# Swapping side chains on a minibinder for NapF

A leucine sits in a helix of NapF with one aspartate just before it and another two places after it, a greasy side chain between two negative charges. Nearby runs a loop carrying a pair of prolines. Together they mark the site on this ferredoxin-type protein from Pseudomonadota that an 85-residue helical minibinder was designed against.

Target sequence: MTDPNNRRNFLRGRFSARRGPQRPPWALAEDAFLSACTRCGDCVRACPTQIVVDRDAGYPTIDFGAGECTFCGDCAGACATGALRRAAGQPPWTIVASVGEDCLARQHVECRVCGDLCDARAIRFLPQLGGIAQPQIDAAACTGCGACVAPCPTRALGVA

Starting binder: AKKIIKKIYKKFIKEIEKLFKKAKKILKKRKNKKLYRKLIKIFKNYLRILYYVSKNNKKNIKKLLKLVYKSFKKIIKRFIRKVKA

Co-folded model of the target and the binder:
Amino acid sequence: MTDPNNRRNFLRGRFSARRGPQRPPWALAEDAFLSACTRCGDCVRACPTQIVVDRDAGYPTIDFGAGECTFCGDCAGACATGALRRAAGQPPWTIVASVGEDCLARQHVECRVCGDLCDARAIRFLPQLGGIAQPQIDAAACTGCGACVAPCPTRALGVA
Amino acid sequence: AKKIIKKIYKKFIKEIEKLFKKAKKILKKRKNKKLYRKLIKIFKNYLRILYYVSKNNKKNIKKLLKLVYKSFKKIIKRFIRKVKA
């Protein structure tokens, strides 16, 4: 394992190497998912917010630029092979939102758009002396729904 | 430069107001009070964002104003989709 002082660099490198497409909620682990998925497109057609897309060689991915996940389960319900499998007590995924450098608040322009859209109340704006309140993500509260992604004016919000 | 930015700012204010009025009408027709209040809050936030961007000394203010407009348009589409379901 890695030196704790290098954890950020390790995670950044791993994020870059592992930042493949996000599978729909309740997807099997990637290798098992690829083995089970027949690329039928049923999950794409089932998604009520139209964020499940077939942009990875026919395999489904999530396009948070198009909208949010409501955790309805329709994609898993439509999946005949169990590549998407909603088991009791299983969380849909472990992804969380993060705020990048292009955030308007970090550029000293007041903006609270992501917080206003977060139904989980996972995004708080911390007052700063002499500055613009900055967004802070509560990873424990964040569901990874992606509601903050598409509306962000500078596309500074991501979910991974 | 300032005169041009102010003209562009006023243009996007009008476009955002047009989108807001359309969404407001649809939400009022569907009697969704929670989404309606949320839409009003977000609309006011976007008016504020457009104002602060228009007054910012950063480069590419015109591009930023357009990006803010496009992001509001995406929010409106999302709200309309929610009430049609």

Nothing here was measured at the bench: every structure and every effect on binding is a computational prediction.

The binder met NapF with its second and third helices. The second lay along the target's Cys111, Val113, Asp116, Leu117 and Asp119, while the third crossed the target's Pro151 and Pro153 and reached its Glu68. At each step, a script made one or more swaps in the template, meaning the best design so far. Swapped residues always belong to the binder, and target residues are identified as such.

## Ser71 to alanine

With alanine in place of Ser71, the predicted binder looked neither better nor worse than the template, which stayed as it was. In the third helix, the serine had hydrogen-bonded to the backbone of the target's Pro151 and rested against its Pro153. Alanine, lacking the hydroxyl, kept only the packing. Elsewhere, the binder's Asn45 gained contacts and its Lys41 lost a salt bridge. The serine's hydrogen bond appeared dispensable.

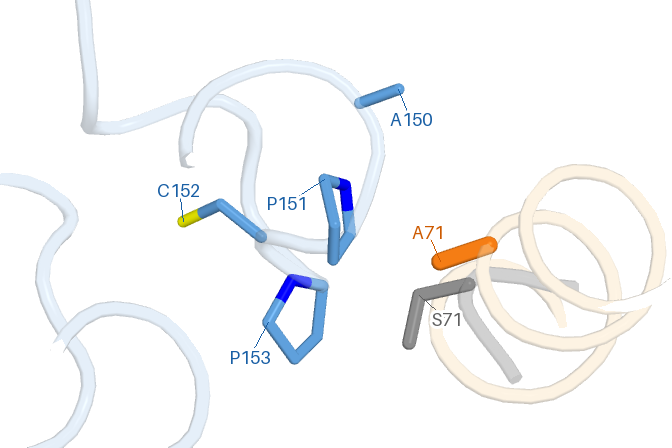
Alanine in place of Ser71 near the target's Pro151 and Pro153, with the old side chain gray, the new one orange and target residues blue. Throughout, dashed lines are the polar contacts of just the one model drawn; the text follows the consensus of the predictions, so the two can differ.

## Ile49 to tyrosine

Tyrosine in place of Ile49 was expected to lower affinity, and it was dropped. The isoleucine, in the second helix, had packed against the target's Cys111. The larger ring lay against NapF's Leu104 and Pro153 instead, and the binder's Ser71 lost its own contact with that proline. New contacts formed elsewhere, but the position probably suited a compact aliphatic side chain better.

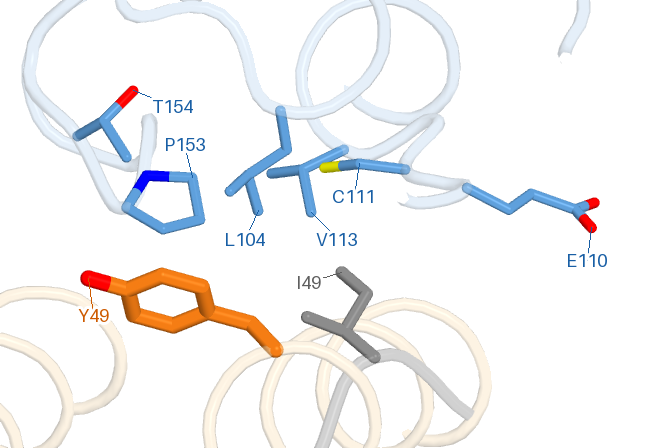
Tyrosine in place of Ile49, with the target's Leu104, Cys111 and Pro153.

## Phe79 to leucine

For leucine in place of Phe79, the computed call was worse. This third-helix phenylalanine had only grazed the target's Leu117, yet without it the binder could not be placed reliably on NapF. So faint a contact does not explain the loss, though the ring may have supported the binder's own helix packing. Phe79 stayed.

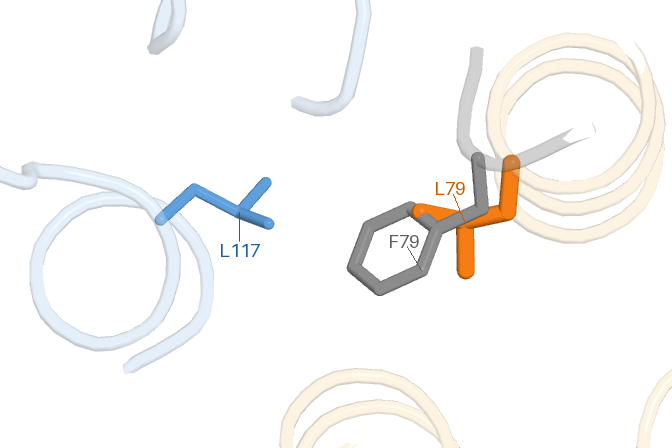
Leucine in place of Phe79, beside the target's Leu117.

## Lys38 to tyrosine, Tyr46 to leucine, Arg78 to methionine

With tyrosine in place of Lys38, leucine in place of Tyr46 and methionine in place of Arg78, the design was predicted to be a far inferior binder. It had no dependable docked position and was discarded.

Lys38 had lain on the target's Leu117 and paired with its Asp119. Tyr46 had packed on the target's Val113 and hydrogen-bonded to the backbone of its Pro151, while Arg78 had formed a salt bridge with NapF's Glu68. The replacements could make neither salt bridge nor the tyrosine's hydrogen bond, but the blame could not be divided among them.

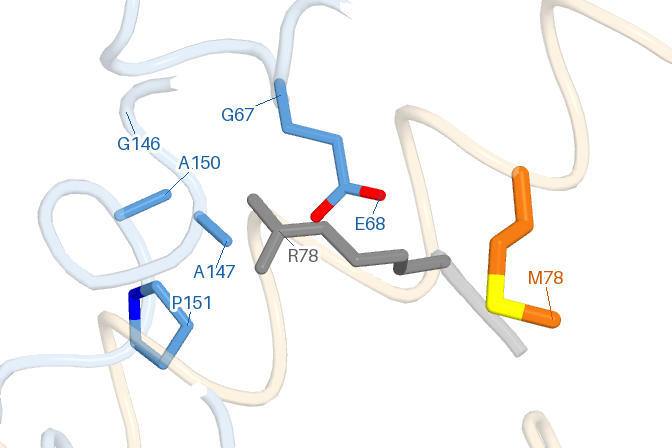
Methionine in place of Arg78, laid onto the earlier design's pose near the target's Glu68, Ala147 and Pro151.

## Asn45 to histidine, Tyr46 to glutamate, Tyr52 to isoleucine

The variant with histidine in place of Asn45, glutamate in place of Tyr46 and isoleucine in place of Tyr52 looked like a much worse binder in the modelling, and it was set aside. Along the second helix, Asn45 had hydrogen-bonded to the target's Asp116, and Tyr52 had brushed its Val109. No convincing complex emerged. A carboxylate at position 46, facing a valine and a backbone carbonyl, was a plausible culprit, although it was not tested alone.

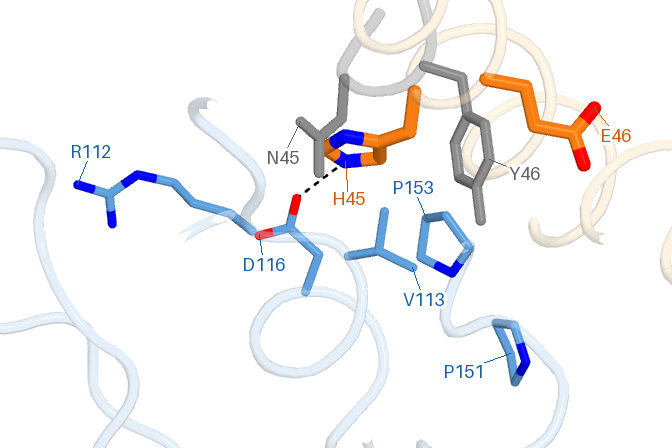
Histidine in place of Asn45 and glutamate in place of Tyr46, near the target's Val113, Asp116 and Pro151.

## Lys38 to leucine, Leu64 to methionine, Leu67 to alanine, Arg81 to histidine

Leucine in place of Lys38, methionine in place of Leu64, alanine in place of Leu67 and histidine in place of Arg81 were together expected to lower affinity sharply. The binder's placement became uncertain, and the template stood. The three third-helix residues had made only glancing contacts, so suspicion fell on position 38, where leucine offered grease for the target's Leu117 but no charge for its Asp119.

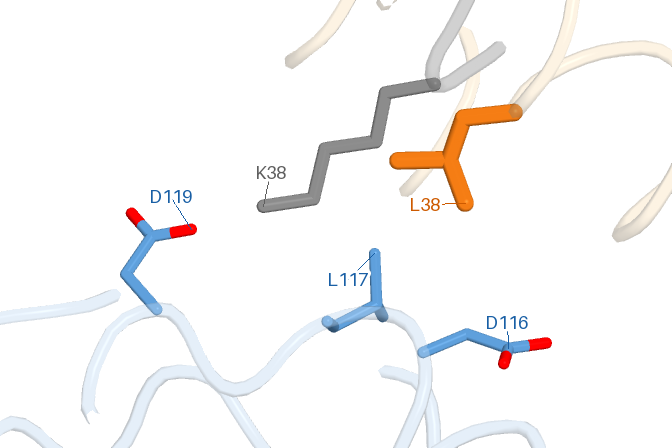
Leucine in place of Lys38, with the target's Asp116, Leu117 and Asp119.

## Lys38 to arginine, Lys41 to alanine, Tyr46 to lysine, Val53 to leucine

For arginine in place of Lys38, alanine in place of Lys41, lysine in place of Tyr46 and leucine in place of Val53, the prediction was far worse, with no trustworthy pose. None was kept. Arginine preserved the charge at 38, but alanine could not reproduce Lys41's salt bridge to the target's Asp116, and lysine removed the ring that had lain on its Val113. Either loss could have mattered. Val53 had only skimmed the target's Val109.

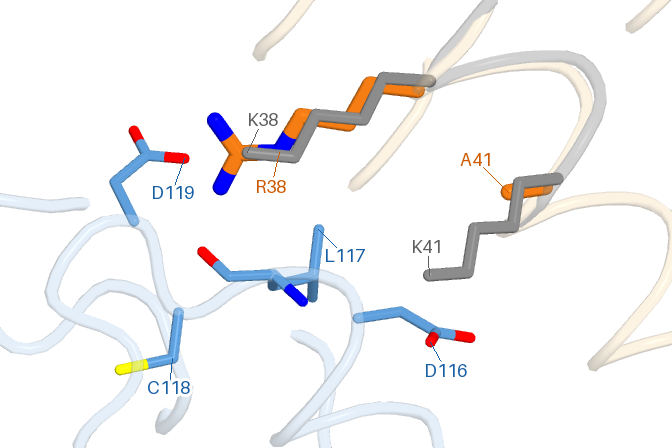
Arginine in place of Lys38 and alanine in place of Lys41, laid onto the earlier design's pose by the target's Asp116, Leu117 and Asp119.

## Lys38 to glutamate, Arg48 to glutamine, Ile49 to valine, Lys82 to leucine

Given glutamate in place of Lys38, glutamine in place of Arg48, valine in place of Ile49 and leucine in place of Lys82, the binder was predicted to be far inferior. It found no clear seat on NapF and was dropped. Glutamate put a negative charge where Lys38 had paired with the target's Asp119. The neutral replacements for Lys82 and Arg48 removed a salt bridge to the target's Glu68 and a charge near its Glu110. Poorer electrostatic matching was a reasonable explanation for the set as a whole.

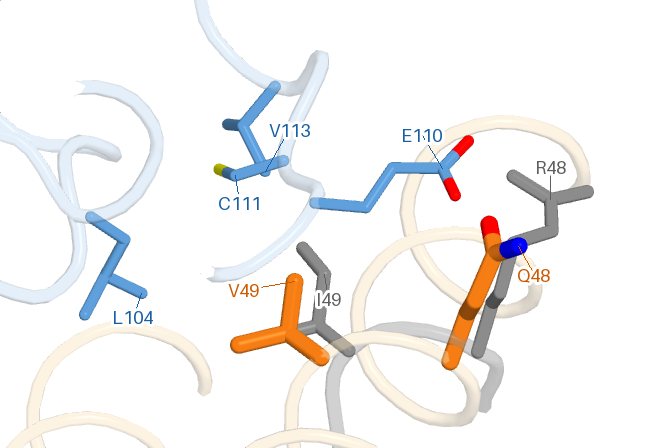
Valine in place of Ile49 and glutamine in place of Arg48, near the target's Glu110 and Cys111.

## Ile42 to leucine, Tyr46 to phenylalanine, Leu64 to arginine, Lys82 to proline

The variant carrying leucine in place of Ile42, phenylalanine in place of Tyr46, arginine in place of Leu64 and proline in place of Lys82 looked far worse in the computation. It could not be docked with confidence, and the template remained. Leucine reshaped the side chain that had met the target's Leu117, and phenylalanine lacked the hydroxyl for its Pro151 backbone. Arginine brought a charge near the target's Leu104, while proline could have disrupted the end of the third helix. Any of these might have contributed.

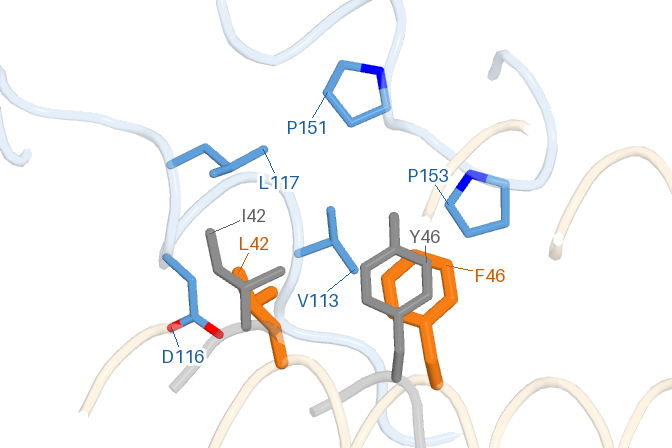
Phenylalanine in place of Tyr46 and leucine in place of Ile42, with the target's Val113, Leu117 and Pro151.

## Ile42 to serine

Serine in place of Ile42 was expected to raise affinity, and this variant became the template. The isoleucine had packed against the target's Leu117, whereas serine made no lasting contact with NapF. The binder's Arg48 gained a hydrogen bond to the backbone of the target's Glu110, and its Arg78 lost one to the target's Ala147. Perhaps the smaller side chain let the second helix settle differently, but the contacts alone did not account for the gain.

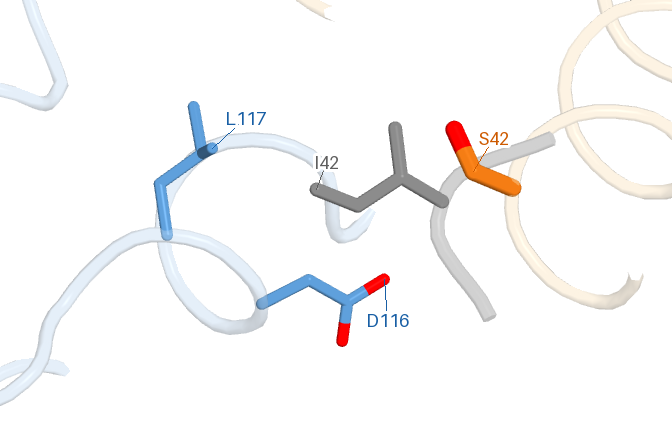
Serine in place of Ile42, beside the target's Asp116 and Leu117.

## Tyr46 to leucine, Arg48 to methionine, Leu64 to alanine, Leu67 to glutamine

For leucine in place of Tyr46, methionine in place of Arg48, alanine in place of Leu64 and glutamine in place of Leu67, the computed verdict was worse, so the template was retained. The binder shifted on NapF. Leu46 only grazed the target's Val113, Met48 lost the hydrogen bond to its Glu110, and Ala64 no longer reached its Leu104. Gln67 did settle against the target's Pro153, but that and other new contacts apparently failed to compensate.

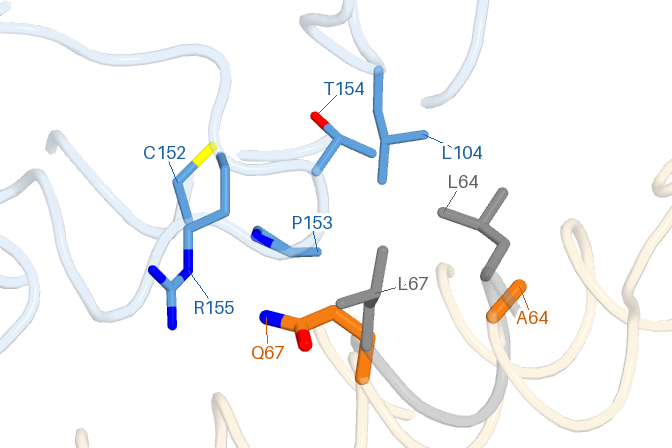
Glutamine in place of Leu67 and alanine in place of Leu64, near the target's Leu104, Pro153 and Thr154.

## Tyr52 to aspartate

With aspartate in place of Tyr52, the design was predicted to be a superior binder, and it became the template. The tyrosine had brushed the target's Val109, and aspartate lightly touched both that residue and the target's Glu110. An acid beside an acid is no obvious advantage, so these contacts left the gain unexplained. The large ring was evidently unnecessary at this edge of the interface.

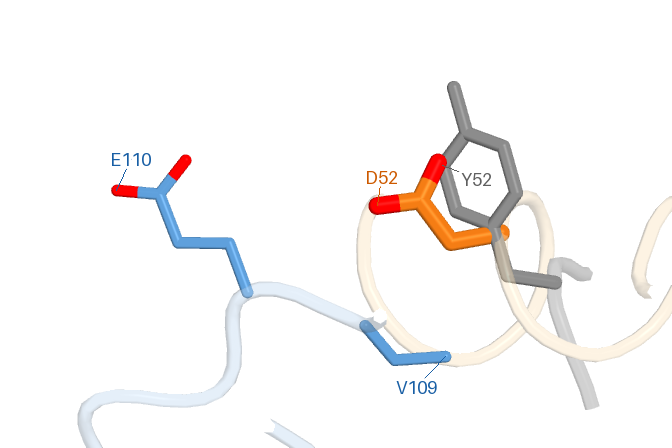
Aspartate in place of Tyr52, with the target's Val109 and Glu110.

## Asn45 to threonine, Lys74 to arginine, Arg78 to isoleucine

The variant with threonine in place of Asn45, arginine in place of Lys74 and isoleucine in place of Arg78 looked like a better binder in the prediction, and all three swaps were carried forward.

In the template, Asn45 had hydrogen-bonded to the backbone of the target's Cys111. Threonine, with both a methyl and a hydroxyl, packed on the target's Val113 and bonded to its Asp116. Lys74 had bonded to the backbone of NapF's Ala150, and arginine's broader head reached its Cys152 backbone too, despite the like charge of the target's Arg155 nearby. Ile78 gave up the salt bridge to the target's Glu68 and lay against its Ala66 and Gly67. The binder's Lys34 also paired with the target's Asp119. The credit belonged to the set.

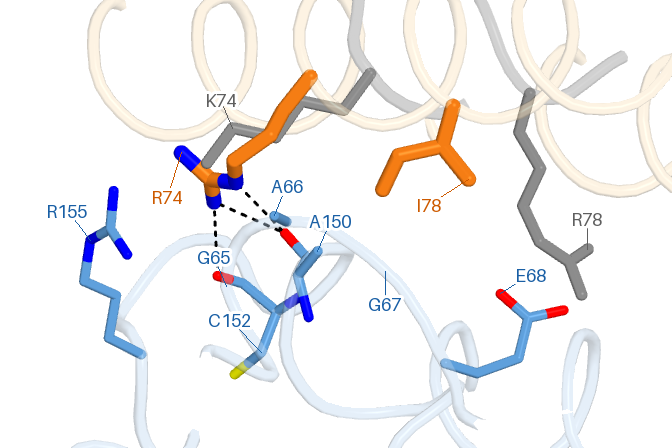
Arginine in place of Lys74 and isoleucine in place of Arg78, with the target's Ala66, Gly67, Ala150, Cys152 and Arg155.

## Lys41 to arginine, Asn56 to phenylalanine, Asn60 to lysine, Ser71 to alanine

Arginine in place of Lys41, phenylalanine in place of Asn56, lysine in place of Asn60 and alanine in place of Ser71 were together expected to raise affinity, and the template took all four. Arg41 still leaned on the target's Asp116 but lost the salt bridge. Neither Phe56 nor Lys60, in a binder loop, held a steady contact with NapF. Ala71 packed on the target's Pro153 as serine had, and the binder's Arg81 newly met the target's Gln50. The source of the gain was unclear, especially as alanine at 71 alone had made no real difference in the starting design.

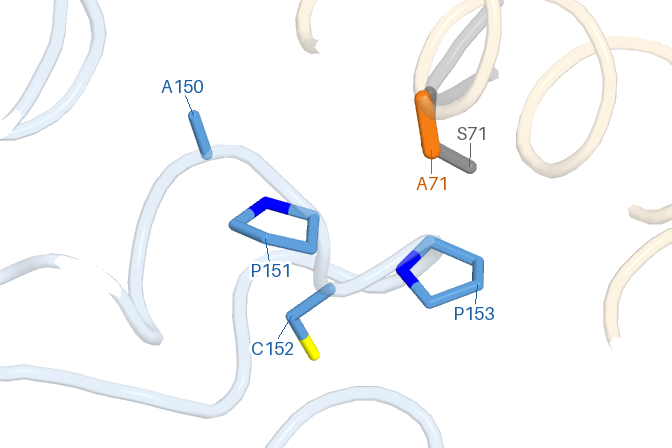
Alanine in place of Ser71, against the target's loop from Ala150 to Pro153.

## Lys82 to methionine

For methionine in place of Lys82, the predicted call was about even, and the template kept its lysine. The salt bridge to the target's Glu68 gave way to packing against that glutamate and NapF's Thr49, while the binder's Ala85 reached the target's Pro48. Near this helix end, nonpolar contact seemed able to stand in for a charge pair.

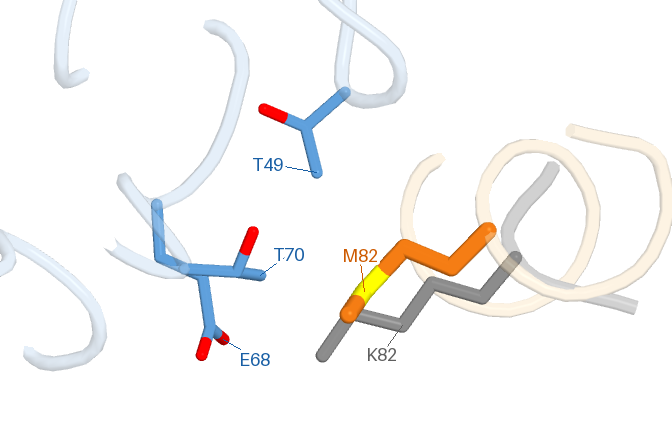
Methionine in place of Lys82, near the target's Thr49 and Glu68.

## Ile75 to threonine

With threonine in place of Ile75, the design was modelled as a roughly equivalent binder and was not adopted. Isoleucine had packed on the target's Pro151, while the smaller threonine only skimmed that proline and the target's Leu117. The binder's Val68 lost contact with NapF, but its Thr45 and Leu64 gained packing, which may have evened things out.

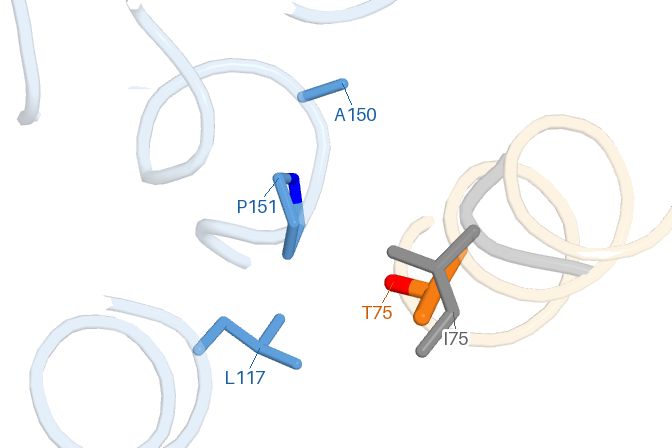
Threonine in place of Ile75, with the target's Leu117, Ala150 and Pro151.

## Ile49 to valine, Leu64 to phenylalanine, Leu67 to alanine, Ile78 to valine

The variant with valine in place of Ile49, phenylalanine in place of Leu64, alanine in place of Leu67 and valine in place of Ile78 looked neither better nor worse in the modelling, leaving the template unchanged. Val49 still packed on the target's Cys111, and Val78 kept its Gly67 but not its Ala66. Phe64 turned a light touch on NapF's Leu104 and Thr154 into packing, while Ala67 grazed its Pro153 as leucine had. Small gains and losses may have cancelled.

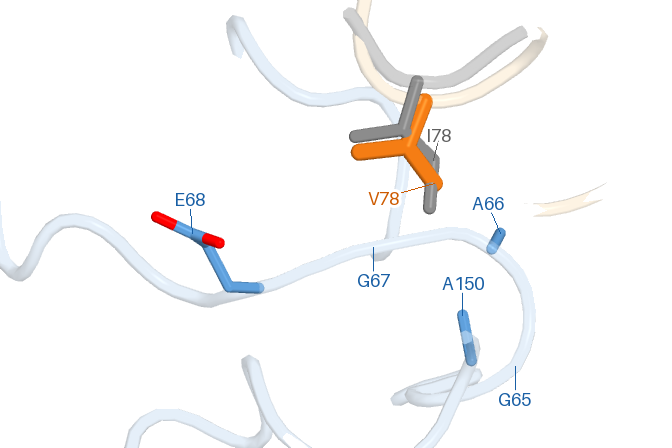
Valine in place of Ile78, near the target's Ala66, Gly67 and Glu68.

## What NapF wants from a binder

The best design combined Arg41, Ser42, Thr45, Asp52, Phe56, Lys60, Ala71, Arg74 and Ile78. It was predicted to bind far better than the starting design, with a confidently modelled interface.

Final binder: AKKIIKKIYKKFIKEIEKLFKKAKKILKKRKNKKLYRKLIRSFKTYLRILYDVSKFNKKKIKKLLKLVYKAFKRIIKIFIRKVKA

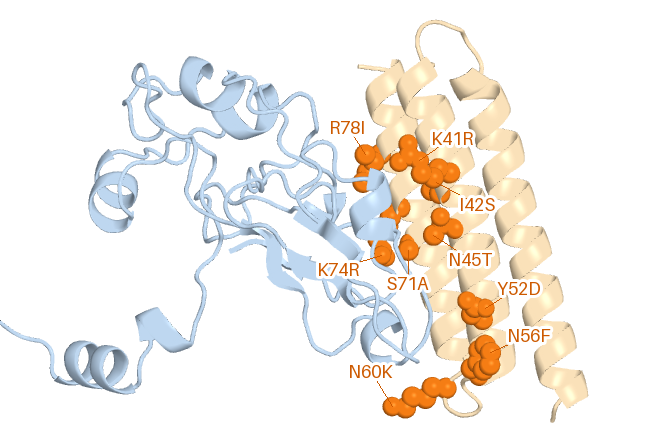
The whole final complex, with the target pale blue, the binder pale orange and side chains that differ from the start shown as orange spheres.

On the second helix, the predictions favored lysines at 34 and 38 facing the target's Asp119, threonine at 45 between its Val113 and Asp116, and tyrosine at 46 spanning its Val113 and Pro151. Every variant that replaced Lys38 or Tyr46 fared worse, though always with other swaps present. Position 49 suited a branched aliphatic side chain against the target's Cys111. Single swaps favored serine over isoleucine at 42 and aspartate over tyrosine at 52.

On the third helix, the favored design set Val68, Ala71 and Ile75 against the target's two prolines, Arg74 against that loop's backbone, and Ile78 against the target's Ala66 and Gly67. Its Arg81 bonded to the backbone of NapF's Thr49 and Ala66. Position 75 tolerated threonine, and 82 took either lysine or methionine.

The predictions argued against tyrosine at 49, against trading Phe79 for leucine, and, more tentatively, against stripping several positive charges at once from the face that meets NapF's acidic residues.